Fitting a minibinder to a Kiloniella PAS domain protein

The surface this binder covers is a patch of helices, strands and loops on a PAS domain-containing protein from Kiloniella. Leucines, an isoleucine and a proline give it a greasy character, with arginines and small polar residues alongside. The binder is a helical protein of 70 residues.

Target sequence: MIDIIRGSELPKQAAAEESFCRLYDYWRSVTPSDRTLPGRQHINPAEITDLLGRVALVDVHHDNDRIHFQYRLWGSIMTDIMGQDCTGKFIHNLFSGKQLETIQHAFESVVEFGCPHFCEVTWGVEEQESRRYKRLLLPLAADGENVNMILGSIAETEPMIEQPSLSRYAR

Starting binder: SSEEAREELEERVVRFLEQFFGDMDSEEMEEFMRRVREKVPSLSEEDIERDPEAVLAELIKRVYEEVNSR

Structure prediction before any mutation:
């Protein structure tokens, strides 16, 4: 499993998604030369128009020693993939139990390390066979140092009806 | 109607800008929306109805290019 990305290259599983490569390369390209992280103010939506439906922006809220995460922007393709428009929702109101713990930890890792994060998961739904999706999280820091927003994207691969040979071994 | 569809598109642009550019100041927002409103009348109502996100993305692209070309 691949979590924090510390190098300059996406891991192979993330790089297999063309949208992730384009978003990652863009995010790196808009990072000012005197900073390690871009801020939301450096993201120009006109330069990623074909990706806007596939992205979400997450606000980072500090409350005492706790961090809460709220979807500020949720692309329409994200709604198609996830089955819900999460605009304005806090993740603790959307997820619970182990799923919440996993998502919260991933977002917290992006904030703590100021590094991209990649996750590949496979899960079953009651009315469908196993579904696979990939999630890329990119830190944004308005001041170039303290992560205050996360730029995220999801890619759903083909639904798993039978035993796939490649994607299961990518865990 | 066509006027309602165009007004709805303008509202979607404002919401998108507020969501994406939550720290955009009022002068930047006003200039951006002035240029958006100049272009909305020329947009195809059919395209807006069929694929409003694609129309929104193209509109944002055109306006942003104008602002940065000076």
């Amino acid at each position: 499993m691949i979590d924090i990305i510390r190098g300059s290259e996406l891991p192979k599983q993330a790089a297999a998604e063309e949208s992730f490569c384009r978003l990652y390369d863009y995010w790196r390209s808009v990072t000012p030369s005197d900073r390690t992280l871009p801020g939301r103010q450096h993201i120009n939506p006109a330069e990623i128009t074909d990706l806007l439906g596939r992205v979400a922006l997450v606000d980072v809220h500090h409350d005492n020693d706790r961090i809460h995460f709220q979807y500020r922007l949720w692309g329409s393709i994200m709604t198609d993939i996830m089955g819900q428009d999460c605009t304005g929702k806090f993740i603790h109101n959307l997820f619970s139990g182990k799923q919440l713990e996993t998502i919260q930890h991933a977002f917290e890792s992006v904030v703590e390390f100021g590094c991209p994060h990649f996750c590949e998961v496979t899960w079953g739904v009651e009315e469908q066979e196993s579904r696979r999706y990939k999630r890329l999280l990119l830190p944004l820091a308005a001041d170039g140092e303290n992560v205050n927003m996360i730029l995220g994207s999801i890619a759903e691969t083909e639904p798993m009806i039978e035993q796939p040979s490649l994607s299961r071994y990518a865990r | 109607s066509s006027e309602e569809a165009r007004e709805e598109l303008e509202e979607r642009v404002v919401r998108f800008l507020e969501q994406f550019f939550g720290d955009m100041d009022s002068e930047e927002m006003e200039e951006f929306m002035r240029r958006v409103r100049e272009k909305v009348p020329s947009l195809s109502e059919e395209d807006i109805e069929r694929d409003p996100e694609a129309v929104l993305a193209e509109l944002i692209k055109r306006v942003y290019e104008e602002v940065n070309s000076r």

The binder initially meets the target through its first helix, the loop after it, and its fourth helix. All structures and binding outcomes here are computed predictions, with nothing measured. Each candidate is built on the best design so far and compared with it, and mutations always refer to the binder.

1. In the binder's first helix, Phe20 lies against the target's Arg40, Ile43, Pro45, Leu57 and Leu73, and Phe21 against Arg40 and Pro45. In its fourth, Glu53 hydrogen-bonds to the target's Ser76. Is F20W+F21L+E53D one to keep, cut or shrug at? A shrug: predicted binding is flat, and the starting design stays. The mutations preserve greasy and acidic character, but the candidate has no reliable pose to explain the tie.

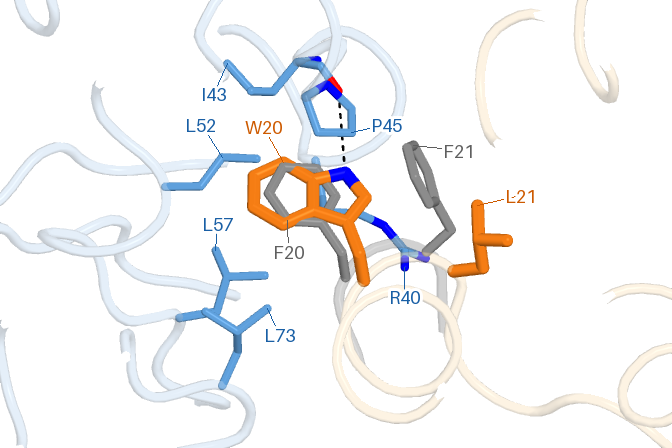
F20W and F21L near the target's Arg40, Pro45 and Leu73, with old side chains gray, new ones orange and target residues blue. Dashes in these pictures mark polar contacts in a single prediction; the text goes by what most predictions agree on, which may be fewer bonds.

2. Suppose we swap in F20Y+D23N+E53R, changing that same Phe20 and Glu53 along with loop residue Asp23, which forms a salt bridge to the target's Arg40. Is that an upgrade? No, a predicted downgrade. The binder's placement is uncertain. A hydroxyl among greasy residues, a lost negative charge or a reversed one could each be responsible.

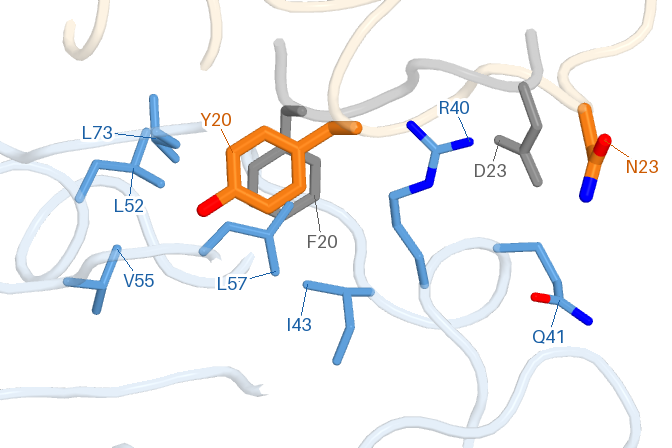
F20Y and D23N with the target's Arg40, Ile43, Leu57 and Leu73.

3. The binder's Phe16 rests on the target's Pro45, Leu52 and Leu73. With F16L, would it hold on more firmly? No, less firmly, the prediction says. No trustworthy pose emerges, but this lone mutation suggests that being greasy is not enough: leucine probably cannot span those three residues as a broad ring does.

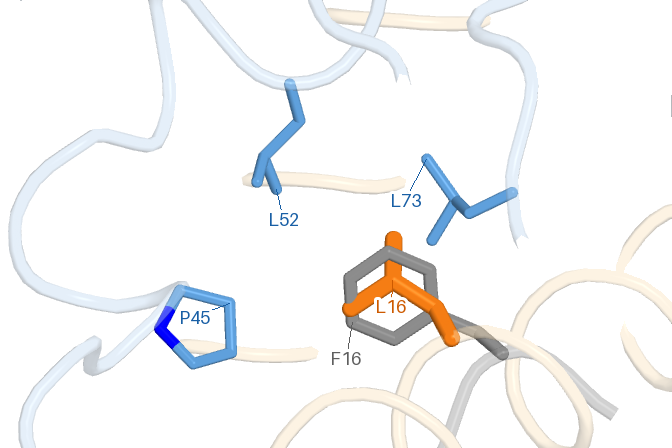
F16L beside the target's Pro45, Leu52 and Leu73.

4. F21G removes the ring that leans on the target's Arg40 and Pro45. Is that favourable or unfavourable? Unfavourable for predicted binding. The pose is again unresolved. Glycine offers no side chain for packing and tends to loosen helices, and either could hurt here.

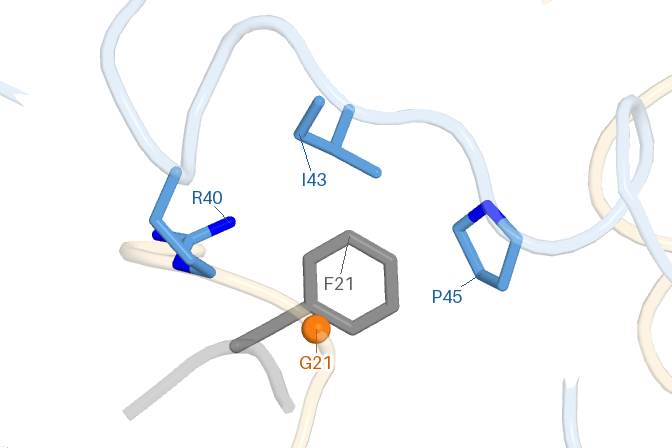
F21G, laid onto the earlier design's pose, with the target's Arg40, Ile43 and Pro45.

5. F16R+E18L+E53S changes the ring on the target's Pro45, Leu52 and Leu73, a glutamate that grazes its Arg72, and the partner of its Ser76. What's the call? Cut; modelled binding worsens, with no dependable pose. A charge on that greasy patch is a reasonable suspect, given that leucine also fared worse than Phe16, though the other mutations may contribute.

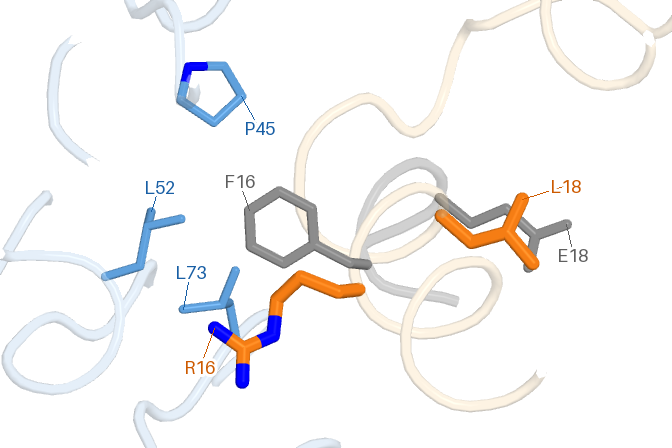
F16R and E18L with the target's Pro45, Leu52 and Leu73.

6. Glu8, early in the binder's first helix, has no lasting contact with the target. Would E8A be an upgrade? Yes, a predicted upgrade, and it becomes the best design so far. Ala8 makes no lasting contact either, so the interface offers no explanation. Alanine favors helices and may steady this one.

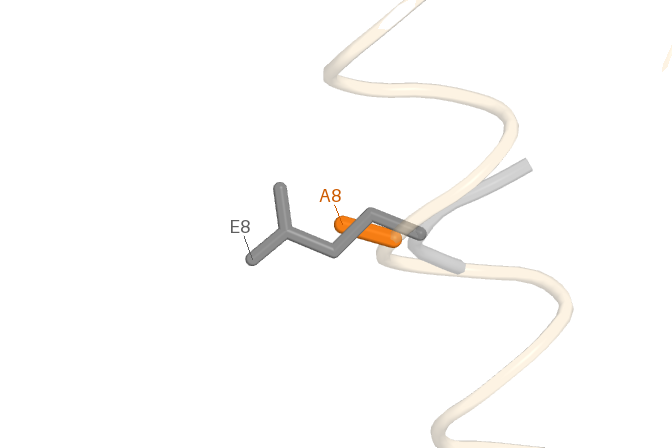
E8A, with the old binder laid onto the new pose and no target residue close enough to draw.

7. The binder's Gln19 packs against the target's Leu73 and makes a backbone hydrogen bond to Arg72, while Val36 in the second helix and Arg70 at the tail stay clear. Would Q19R+V36A+R70Q give a firmer hold? No, a looser one is predicted. Arg19 keeps the backbone bond but trades Leu73 for the target's Thr87, and the other positions remain out of contact. A positive charge near Arg72 may be unwelcome, although nothing isolates it.

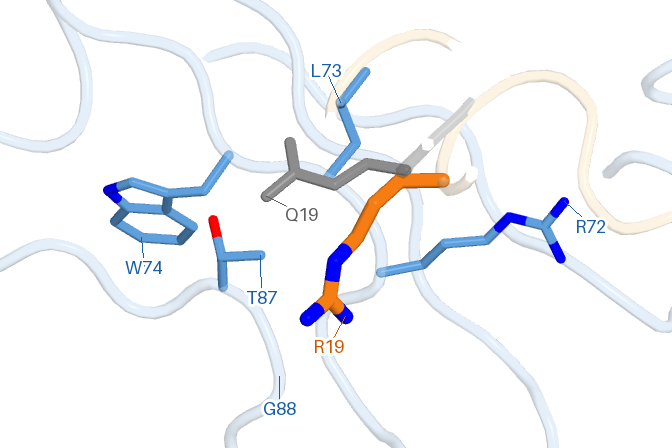
Q19R among the target's Arg72, Leu73 and Thr87.

8. L9M+Q19N+M24D shortens that same Gln19 and changes a first-helix leucine and a loop methionine, neither steadily touching the target. Favourable or unfavourable? Favourable in the prediction, and all three mutations carry forward. Asn19 retains both contacts, Met9 makes none, and Asp24 brushes the target's Arg40, Arg72 and Met149. The binder's Phe20 and Phe21 gain backbone bonds to Arg72 and its Asp25 pairs with Arg40, while its Lys61 leaves the target's Ala46. A more acidic loop plausibly suits the two arginines, but the credit belongs to the set.

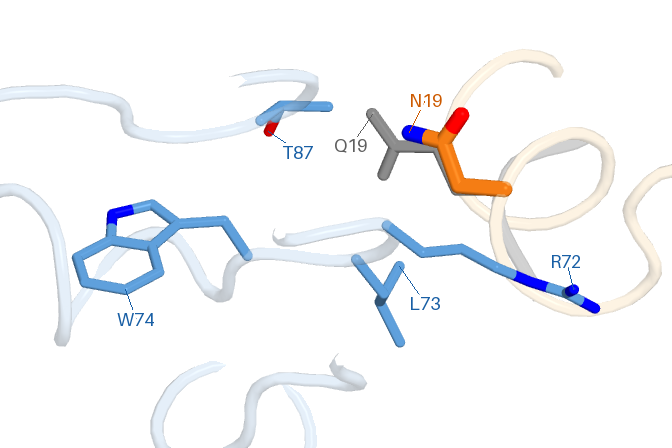
Q19N beside the target's Arg72, Leu73 and Thr87.

9. In the binder's fourth helix, Leu56 only just reaches the target's Leu52 and Ala57 sits on its Thr49; Ala5 in the first helix has no steady partner. Do we keep A5L+L56F+A57G? Keep; computed binding improves, making this the best design so far. Phe56 packs against Leu52, Gly57 merely skims Thr49, and Leu5 stays clear. The binder's Ile60 and Lys61 settle on the target's Thr49 and Ala46 respectively, and its Arg12 hydrogen-bonds to Ser76. A larger side chain next to a smaller one may let the helix seat better.

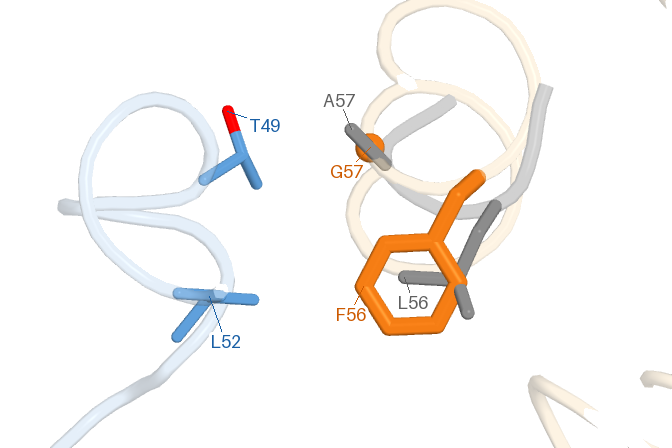
L56F and A57G facing the target's Thr49 and Leu52.

10. Say we try V36A+I48L+A54D, at positions in the binder's second, third and fourth helices that make no regular target contact. An upgrade? More of a wash, as modelled, so it is not adopted. The new residues also stay off the target, which may be why little changes, even though the binder's Phe20 picks up a backbone bond to the target's Arg40.

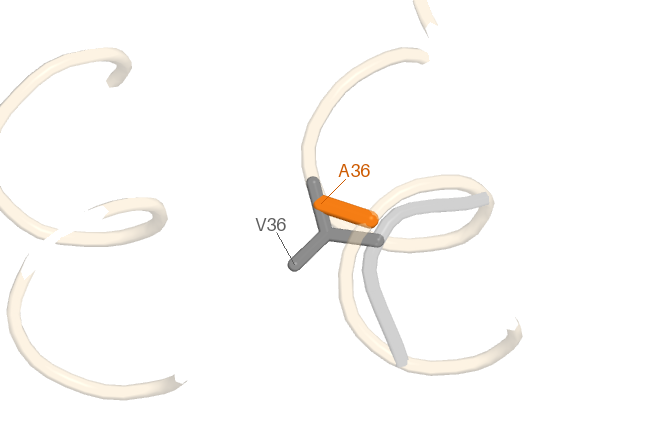
V36A, with no target residue near enough to be shown.

11. The binder's Glu7 and Arg34 have no steady target partners, and Asn68, ending the fourth helix, grazes the target's Asn44. Would E7R+R34A+N68D tighten the grip? No, it is predicted to be about as firm as before, and we leave it behind. Asp68 still only grazes Asn44, and Arg7 and Ala34 remain apart, so these charge changes probably fall too far out to matter.

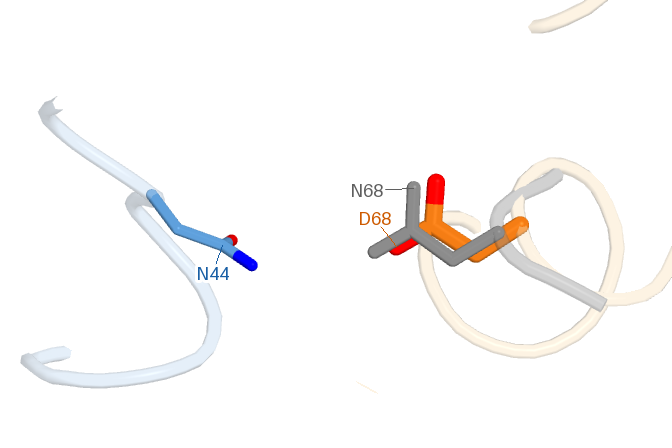
N68D next to the target's Asn44.

12. The binder's Arg12 and Glu53 both hydrogen-bond to the target's Ser76, and its Asp25 pairs with Arg40. Is R12Y+D25Y+E53H favourable? It is predicted to be unfavourable. Tyr12 packs on Ser76 and bonds to its backbone, while His53 keeps a bond to Ser76 and packs on it and Ile77. But Tyr25 loses touch with the target, and the binder's Phe16 comes off Pro45. The extra packing apparently fails to make up for a lost salt bridge and weaker Phe16 contact.

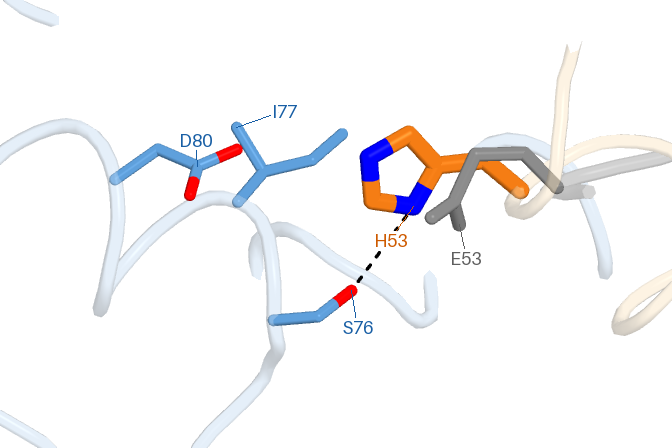
E53H with the target's Ser76, Ile77 and Asp80.

13. The binder's Asn19 now rests on the target's Leu73, Phe20 on Arg40, Ile43, Pro45 and Leu57, and Phe21 lightly on Arg40. Keep or cut N19Q+F20L+F21W? Cut; expected binding worsens. All three new residues make backbone bonds to the target's Arg72, and Gln19 stays on Leu73. Leu20 holds Arg40 and Pro45 but misses Ile43 and Leu57. The binder also loses the Asp25 salt bridge and Ile60's contact with the target's Thr49. Shallower packing at position 20 may be part of the cost.

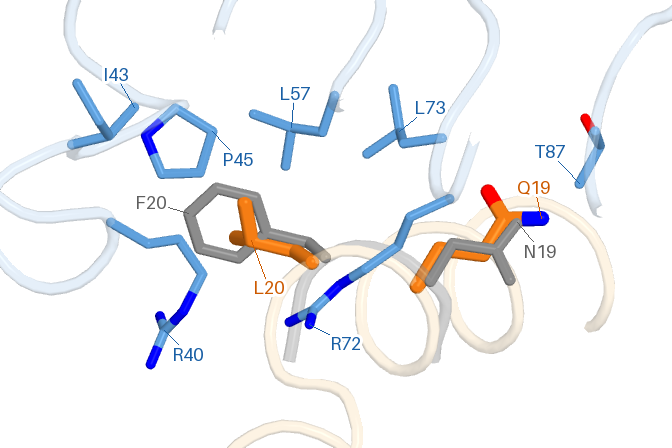
F20L and N19Q with the target's Arg40, Ile43, Pro45, Leu57, Arg72 and Leu73.

14. Gly22 in the binder's loop brushes the target's Arg72, while Glu45 and Glu49 in its third helix have no steady contact. Would G22A+E45D+E49G be an upgrade? Yes, according to the prediction, and all three join the best design so far. The new residues touch no more than the old. However, the binder's Asp23 takes over the Arg40 salt bridge from Asp25 and packs on Arg72, and Phe21 packs on Arg40. Its Asn19 and Tyr64 release the target's Leu73 and Asn44. Alanine may restrict the loop to a useful shape, though it is not tested alone.

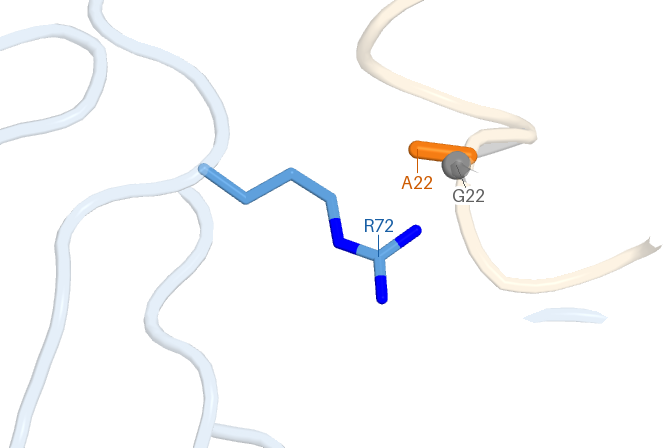
G22A beside the target's Arg72.

15. I48L+N68D+S69A alters the binder's third helix, the end of its fourth and its tail, all currently without steady target contact. Would it hold more firmly? No, about as firmly in the model, so the best design so far stands. The replacements also stay clear. As in candidate 10, a backbone bond appears between the binder's Phe20 and the target's Arg40 without an evident benefit.

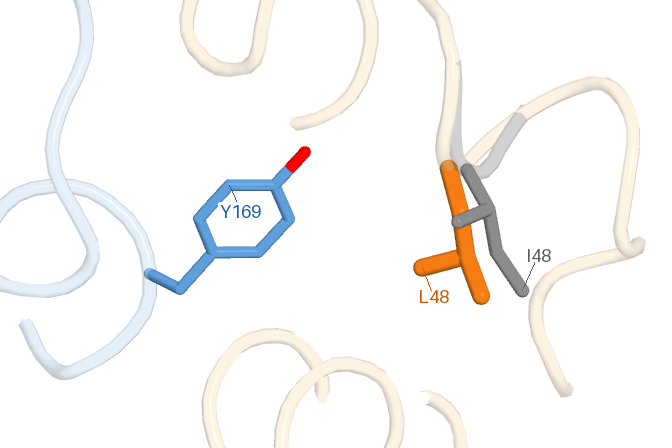
I48L, with the old binder laid onto the new pose and the target's Tyr169 drawn.

16. Leu17 in the binder's first helix packs on the target's Pro45, whereas its Glu10 and Gly49 have no regular partner. How does E10L+L17I+G49R come out? Unfavourable for computed binding. None of the new residues holds a target contact. The binder's Phe20 gains Leu73 and Tyr64 gains Pro45, but Ile60 loses the target's Ala46. Isoleucine branches closer to the backbone and may not reach Pro45 as leucine does, though the other mutations could share the blame.

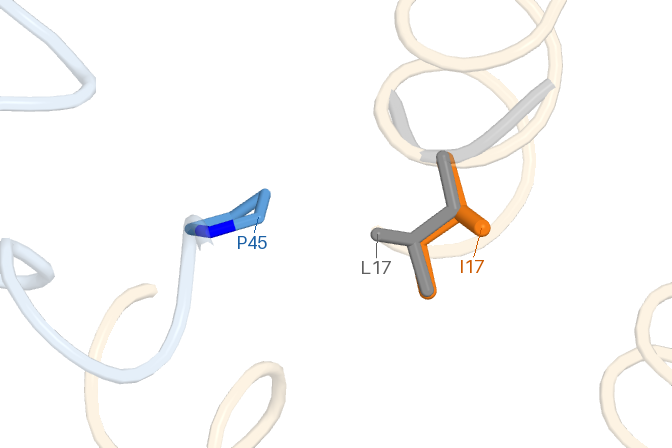
L17I and the target's Pro45.

17. Ser26, in the loop after the binder's first helix, does not steadily touch the target. What's the call on S26P? Cut; predicted binding worsens. Pro26 makes no contact either, yet the binder's Asp23 loses its hold on the target's Arg40 and Arg72, and Phe21 leaves Arg40. Tyr64 gains the target's Asn44 and Pro45, evidently not enough. Proline's rigid backbone probably reshapes the loop that presents Asp23.

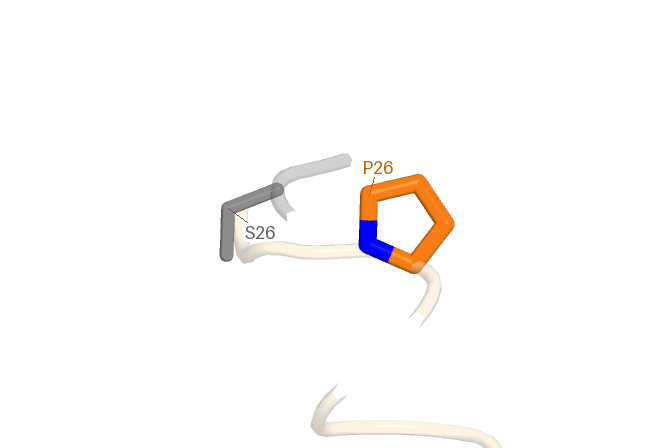
S26P, with the old binder laid onto the new pose and no target residue within drawing range.

The overall best is candidate 14, carrying A5L+E8A+L9M+Q19N+G22A+M24D+E45D+E49G+L56F+A57G. Its predicted binding is far better than the starting design's, and its interface is modelled with confidence.

Final binder: SSEELREAMEERVVRFLENFFADDDSEEMEEFMRRVREKVPSLSDEDIGRDPEAVFGELIKRVYEEVNSR

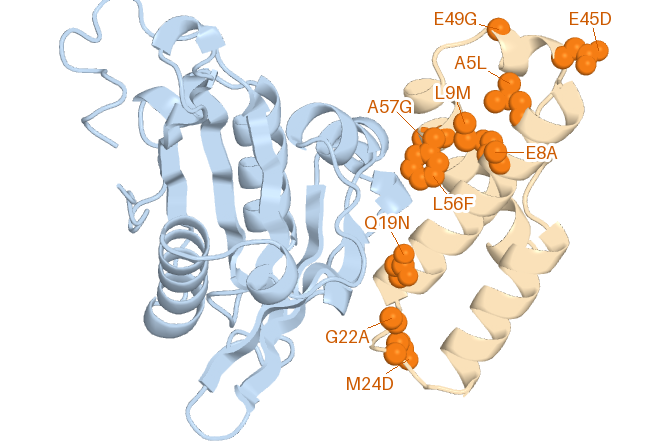
The whole final complex, with the target pale blue, the binder pale orange and side chains that differ from the start as orange spheres.

So what does this target want? The predictions favor broad, greasy side chains on the binder's first helix: Phe16 over the target's Pro45, Leu52 and Leu73, and Phe20 over Arg40, Ile43, Pro45 and Leu57, with its backbone bonded to Arg72. Leu17 adds packing on Pro45, and Phe21 on Arg40. The fourth helix supplies the rest of the packing, with Phe56 on the target's Leu52, Ile60 across Pro45, Ala46, Thr49 and Leu52, and Lys61 and Tyr64 around Ala46.

Around this core, the predictions favor an acidic loop whose Asp23 bridges the target's Arg40 and Arg72, plus hydrogen-bonding side chains, Arg12 and Glu53, facing its Ser76. The clearest things to avoid, each tested alone, are shrinking the binder's Phe16 to leucine, stripping Phe21 to glycine and putting proline at position 26. Leucine at 20, isoleucine at 17 and arginine at 19 are suspect too, though seen only in combinations. Positions outside the interface also deserve attention, since E8A helps predicted binding with no steady target contact of its own.